Student: The target is a zinc- or iron-chelating domain-containing protein from Spirochaetales.

Target sequence: MENENSENCFYKNGLHFECQRCSYCCGHSPGFVYLSKRDLMTLCSHFNMKVAEFVAKYCRWADYYYGTQVLALLEKKNYDCILWENGCSAYEARPVQCSTYPFWSWMIADEKTWNECAAECPGMNKGRVWPYEEIEKNKKAYTDNVPLHREEVEAMIANGE

Starting minibinder: QSFLDKSKEEIRELLKGMSPQDLAQMLAWIVRKIGDSKYEVAERLMAGASPEQREVLGIALKELAKRNPDLSEEEVKEALRKALSQ

Modelled complex:
Amino acid sequence: MENENSENCFYKNGLHFECQRCSYCCGHSPGFVYLSKRDLMTLCSHFNMKVAEFVAKYCRWADYYYGTQVLALLEKKNYDCILWENGCSAYEARPVQCSTYPFWSWMIADEKTWNECAAECPGMNKGRVWPYEEIEKNKKAYTDNVPLHREEVEAMIANGE
Amino acid sequence: QSFLDKSKEEIRELLKGMSPQDLAQMLAWIVRKIGDSKYEVAERLMAGASPEQREVLGIALKELAKRNPDLSEEEVKEALRKALSQ
Repeated sequence: MENENSENCFYKNGLHFECQRCSYCCGHSPGFVYLSKRDLMTLCSHFNMKVAEFVAKYCRWADYYYGTQVLALLEKKNYDCILWENGCSAYEARPVQCSTYPFWSWMIADEKTWNECAAECPGMNKGRVWPYEEIEKNKKAYTDNVPLHREEVEAMIANGE
Repeated sequence: QSFLDKSKEEIRELLKGMSPQDLAQMLAWIVRKIGDSKYEVAERLMAGASPEQREVLGIALKELAKRNPDLSEEEVKEALRKALSQ
């Protein structure tokens, strides 16, 4: 078994982050909040809704690659996330994409990229230290979280989920 | 902005191993942050991307243009055309 040596990683001693509950990453302009199966089921449970009801009210089909479509959250007319209500109305049930921010693989790829993102996000470099192991756990969770394809969601609805 | 300063090879290294989800989310974040240079940054990303990644970035950019009032569908099409022609 080979161990990765963290000595050459710019976040080997951790990074500071604390969500400021602003709409910075949740709004201002259109984006993509893709939903995995885990995300969809967690949100449905939070809102006490069946899959069909949640999808009809809060979701859209986003074009993906090779002509496929994936499940994404809607946005309000001002392009805030549909779940933003002076704060995320589903904060404790956030999609993995949202709960792993800012430890997305490309944002922590190097210190320069982190610093550029931190100049724009008021929560980066603030708050508690996230240790190396916790950062890596979030990076992996982000990478492993795969959005639902339309066909998968349609099957879930057909099964009464 | 440092994305404008990156060479084609630096962009290829940045994109290495990124999933379609990563590419779309990075593009959305960059488009949100970058003003008048957003089409040039999109062109540079696509020029450094593999053919598969370029298709993903193009689809994501078109999806953003459908909903983002600060993006022009016409300018997005032109940026895509330029990136493909080299």

Tutor: All structures and binding effects here are computed, not measured, and may be mistaken.

Student: Is the binder's M18E/E52F/P69A variant a stronger binder?

Tutor: No, it is predicted to be far weaker. In the starting design, binder M18 rests on target W106, E52 on target Y66, and P69 on target Y79. The variant has no reliable placement, so its new contacts are unknown. Putting a charge beside tryptophan may be costly, but the three swaps cannot be separated. The start remains our baseline.

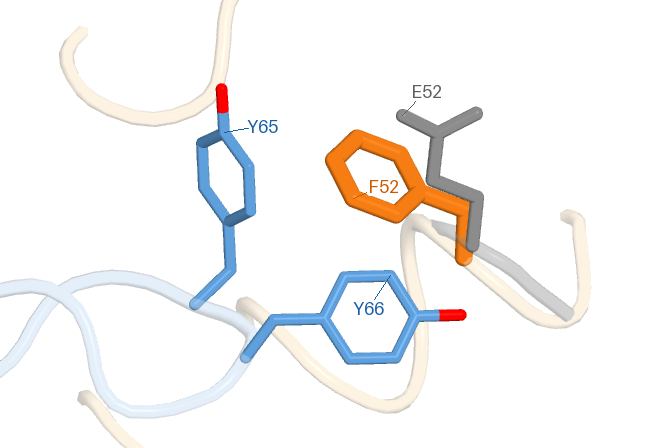
E52F beside target Y65 and Y66, with the old side chain gray, the new one orange and target residues blue. Here and below, any dashes link polar atoms that lie close in one sampled model; some don't hold up in repeat predictions, and the text doesn't count them.

Student: Does M18E/E52L/N68V make the association less stable?

Tutor: Yes, much less stable in the prediction. The swaps alter the binder's partners for target W106, Y66 and P30, and again no trustworthy complex emerges. Both rounds replace a greasy methionine with glutamate, making M18E a suspect, though both also remove binder E52.

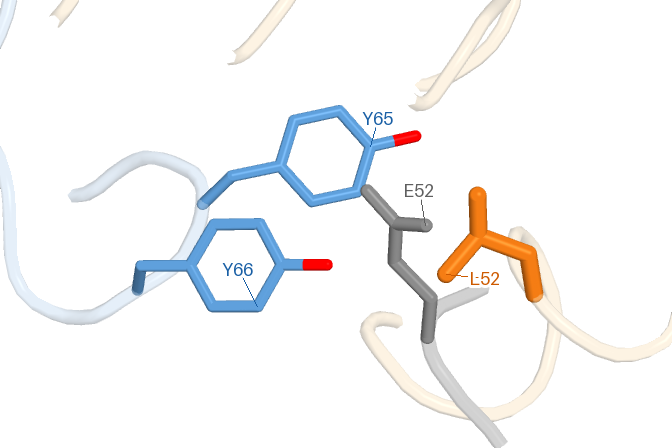
E52L beside target Y65 and Y66.

Student: What would you expect W29F/R32T/L64V to do to binding strength?

Tutor: Probably nothing, so the baseline stays. Binder W29 touches target W106 and C117, whereas F29 meets target Y24, Y101, W104, W106 and M107. Binder T32 touches target S29 but lacks arginine's hydrogen bonds to the backbone of target Y24 and C25. Binder V64 keeps target F32 and loses P30. Gains and losses may cancel.

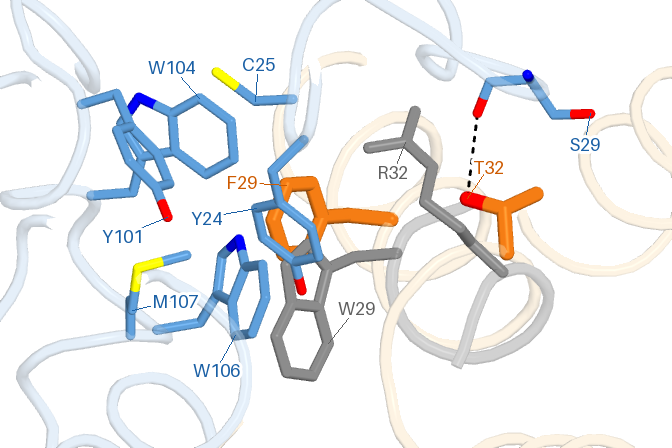
W29F and R32T among target Y24, C25, S29, W104 and W106.

Student: In which direction does P20I/R32Y/K33H/R67I shift affinity?

Tutor: Downward; affinity likely drops. Binder I20 keeps proline's neighbours, but H33 loses the hydrogen bond to target Y24, and Y32 bonds to the target backbone at H28 instead of Y24 and C25. Binder I67 touches target E75 without arginine's salt bridge. The lost polar contacts could together explain the decline.

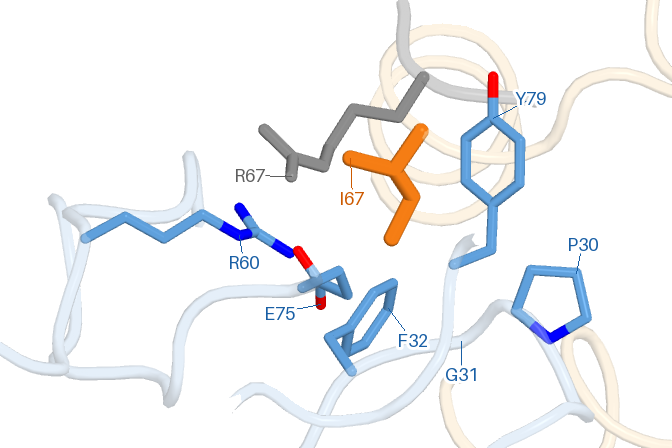
R67I near target P30, R60, E75 and Y79.

Student: How does A28T/W29I/K33W/R67E alter recognition of the target?

Tutor: Predicted recognition worsens sharply. Binder T28 touches target G31 instead of F32, I29 stays on target W106, and W33 gives up the hydrogen bond to target Y24. Reversing the charge at binder position 67 gains a salt bridge to target R60 but puts an acid beside target E75, apparently trading one repulsion for another.

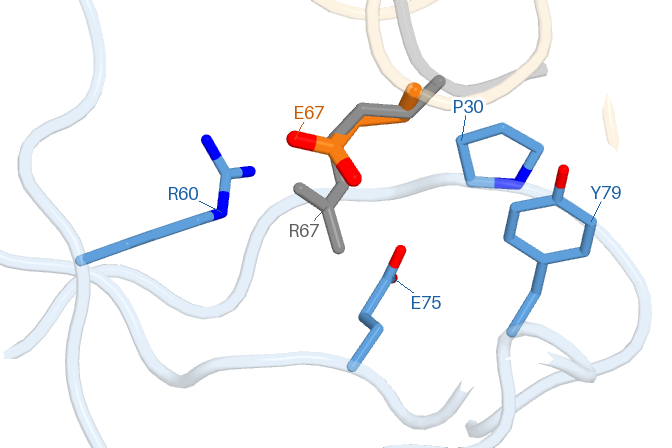
R67E with target P30, R60, E75 and Y79.

Student: Does Q21I/R32N/E63K/N68T bind more strongly?

Tutor: No, it is modelled as far weaker, with no dependable bound arrangement. In the baseline, binder Q21, R32 and E63 all form hydrogen bonds across the interface, and N68 touches target P30. Binder E63 also pairs with target R60, which a lysine would probably repel, although this round does not isolate that effect.

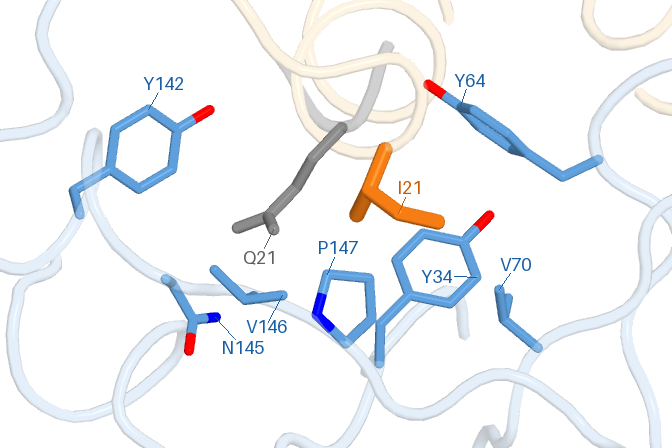
Q21I near target Y34, Y64 and Y142.

Student: Does L14F/Q25H/K33A/I59A destabilise the association?

Tutor: No, it is predicted to become more stable, and this is the new baseline. In the binder's second helix, H25 keeps glutamine's hydrogen bonds to target Q97 and Y142, adds one to the backbone of target F32, and nestles against target F32, Y34 and W104. A compact polar ring seems suited to this aromatic pocket.

Binder F14 grazes target D110 and T113, while A33 loses target Y24 and A59 only brushes target Y64. Histidine is an appealing explanation, but the gain belongs to all four swaps together.

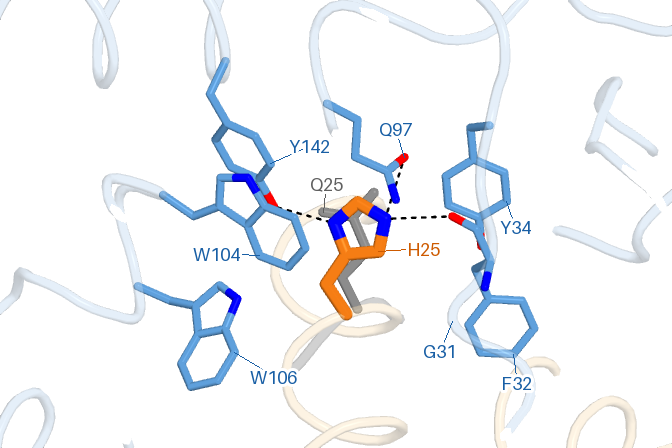
Q25H among target F32, Y34, Q97, W104 and Y142.

Student: What should F3W/P20A/Q21E/R67M do to binding?

Tutor: Probably weaken it greatly. Binder W3 hardly reaches target E116, and A20 stays against target Y64 and Y65. Binder E21 bonds to target Y64 instead of the Y142 backbone, while M67 gains packing but loses the salt bridge to target E75. These mixed changes do not clearly explain so large a drop.

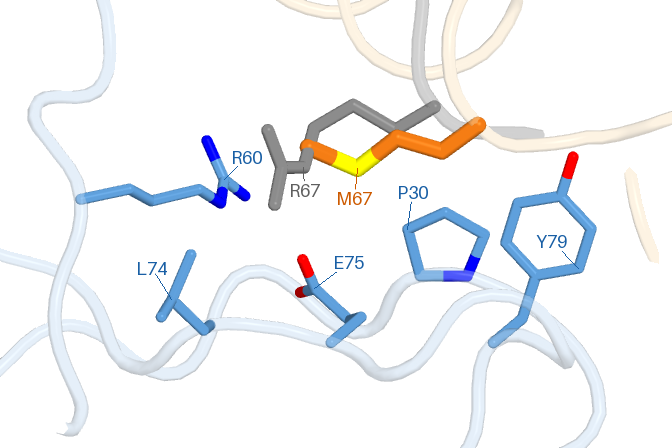
R67M beside target P30, R60, E75 and Y79.

Student: Predict which way D22E/H25Y moves affinity.

Tutor: Downward; it likely falls. Binder Y25 still sits among the aromatic rings but makes none of histidine's hydrogen bonds to target F32, Q97 and Y142. The longer binder E22 keeps its bond to target S105 and switches another from target Y142 to T143. This suggests that ring packing alone is insufficient, though either swap could contribute.

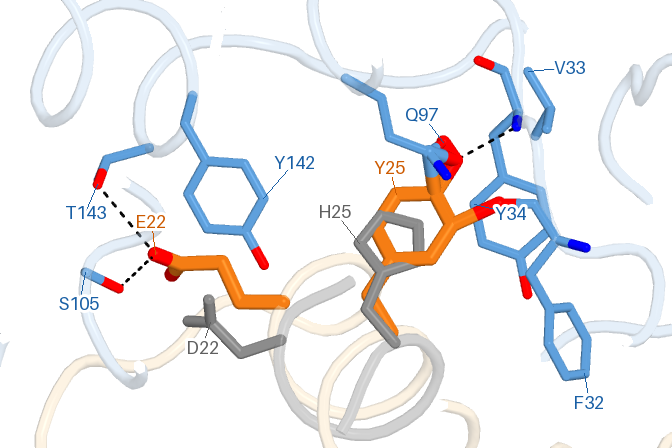
H25Y and D22E near target F32, Q97, S105, Y142 and T143.

Student: What happens to recognition with F14I/A24S/K66Y?

Tutor: It worsens in the prediction. Binder I14 loses the light touch on target D110 and T113, and Y66 forfeits lysine's salt bridge to target D63. Binder S24 adds a hydrogen bond to target Y34, but burying a hydroxyl means stripping away water, so that bond may bring little.

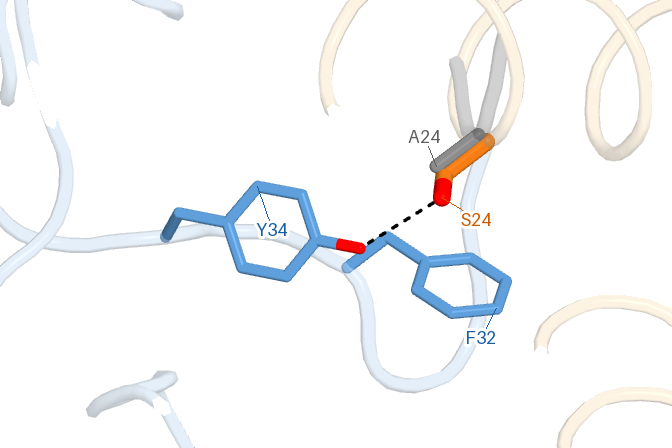
A24S against target F32 and Y34.

Student: Is W29F/R67I a stronger binder?

Tutor: Yes, it is predicted to be stronger, and it becomes the baseline. Binder F29 loses target Y101 but retains Y24, W106, M107, C117 and E120, so the smaller ring seems sufficient. Binder I67 lies against target P30 and E75, giving up a salt bridge but also removing a positive charge near target R60. Each swap appears in an earlier round that brings no gain, so the accompanying changes apparently matter.

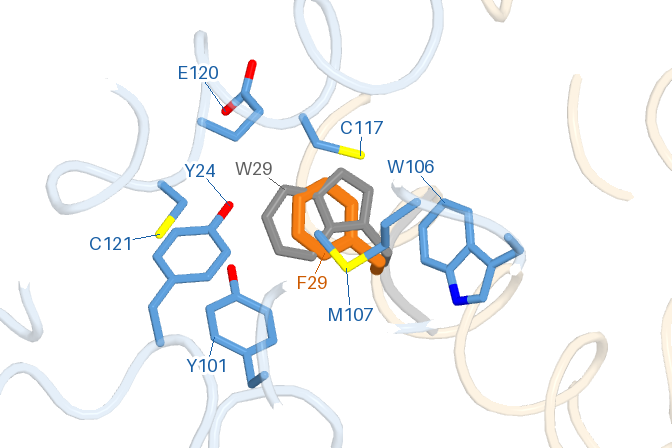
W29F among target Y24, Y101, W106, M107, C117 and E120.

Student: Does A28D/F29W/I67T/P69Y make the complex less stable?

Tutor: Yes, computed stability falls steeply. Binder W29 regains target Y101, T67 exchanges target E75 for Y79, and Y69 stays on target Y79. Binder D28 bonds to target S29 but holds a charge against the ring of target F32. That may be costly, though this round also replaces both recently adopted residues.

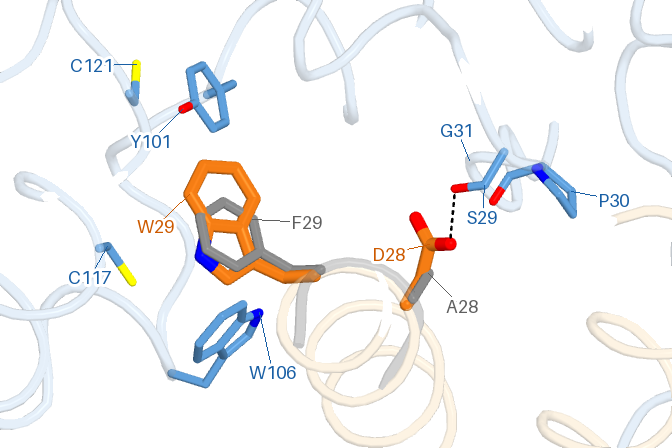
F29W and A28D near target S29, Y101, W106 and C117.

Student: What effect, if any, would you expect from M18F/A33K?

Tutor: Probably none, and neither swap is kept. Binder F18 still covers target W106 and also reaches A109, while K33 touches target E120 as alanine does. Elsewhere, binder D22 and H25 gain contact with target W106, but binder F29 loses target Y24. Another hydrophobic residue seems tolerable at binder position 18.

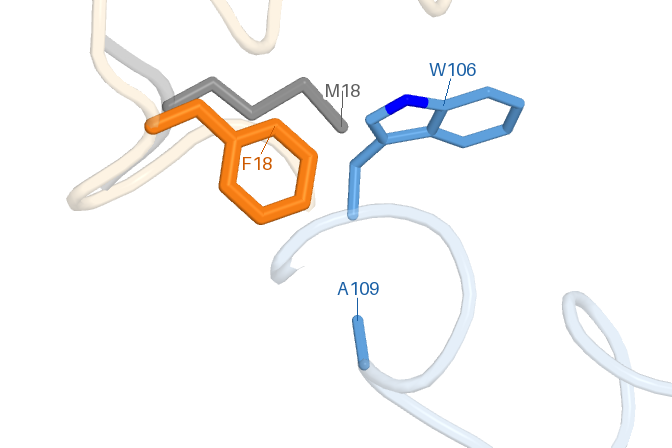
M18F beside target W106 and A109.

Student: Which way does R32L/A33S/A60R/L64F shift affinity?

Tutor: Far downward, in the prediction. Binder L32 loses the hydrogen bond to target H28, and S33 lets go of target E120. In the binder's fourth helix, R60 bonds to target Y34 and F64 keeps target P30, but both leave target F32. Larger side chains may disrupt the fit around that ring.

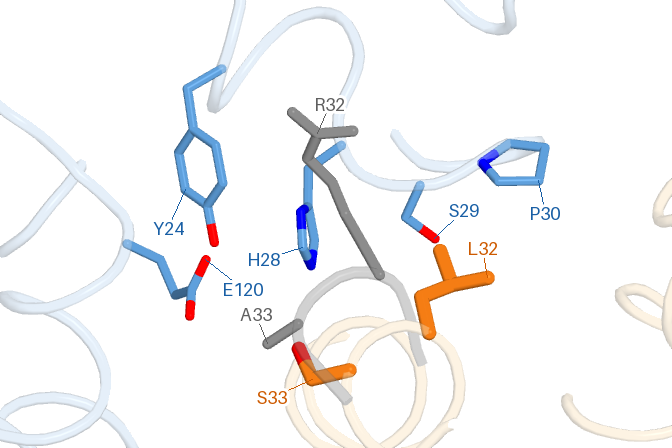
R32L and A33S with target Y24, H28, S29, P30 and E120.

Student: How does P20Y/H25M/A59Y/P69E change recognition?

Tutor: Modelled recognition is much worse, with no credible docked structure to inspect. Methionine cannot reproduce the side-chain hydrogen bonds of binder H25, and the tyrosines add bulk where binder P20 and A59 approach target Y64. Binder P69, which rests on target Y79, becomes charged. Any of these could contribute.

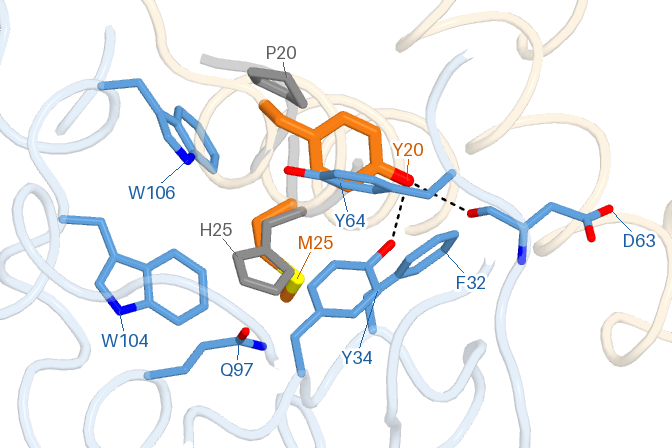
H25M and P20Y near target F32, Y34, Y64, Q97 and W104.

Student: Does K8E/I34A/K82R bind more tightly?

Tutor: Yes, tighter binding is predicted, and the swaps are kept. They lie in the binder's first, second and fifth helices, and none has a lasting target contact before or after. Binder H25 no longer lies against target F32, though it keeps the backbone bond. The contacts do not explain this gain.

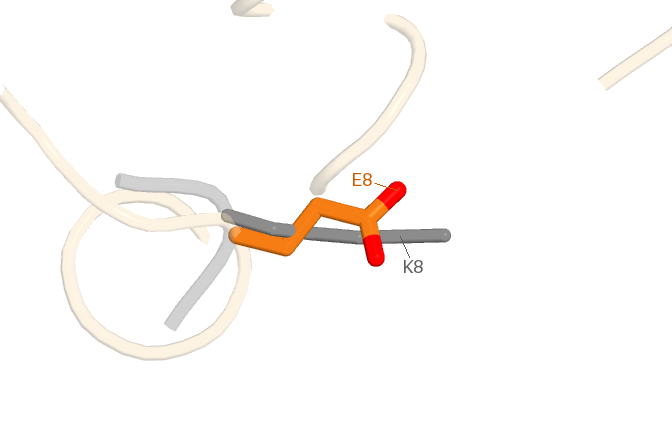
K8E on the binder, with no target residue close enough to draw.

Student: Which design comes out best overall?

Tutor: The one carrying K8E/L14F/Q25H/W29F/K33A/I34A/I59A/R67I/K82R. It is predicted to be far better than the start, with a confidently modelled interface.

Final sequence: QSFLDKSEEEIREFLKGMSPQDLAHMLAFIVRAAGDSKYEVAERLMAGASPEQREVLGAALKELAKINPDLSEEEVKEALRRALSQ

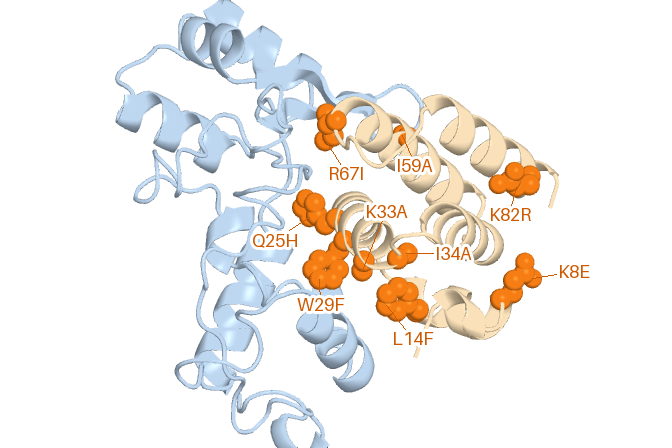
The final complex, with the target pale blue, the binder pale orange and side chains that differ from the start as orange spheres.

Student: So what does this target want from a binder?

Tutor: The predictions favor an interface carried by the binder's second and fourth helices. They favor a hydrogen-bonding ring, H25, beside target Q97 and Y142, and a hydrophobic ring, F29, against target Y24, W106 and M107. Binder M18 and M26 supply nonpolar cover for target W106. Small binder residues A24, A28 and A60 surround target F32, along with L64 and the uncharged I67, while acidic binder E63 pairs with target R60.

They disfavor designs with charge at binder positions 18, 28 or 60, lysine at 63, or tyrosine or methionine at 25. Because every swap comes with others, these preferences remain inferences.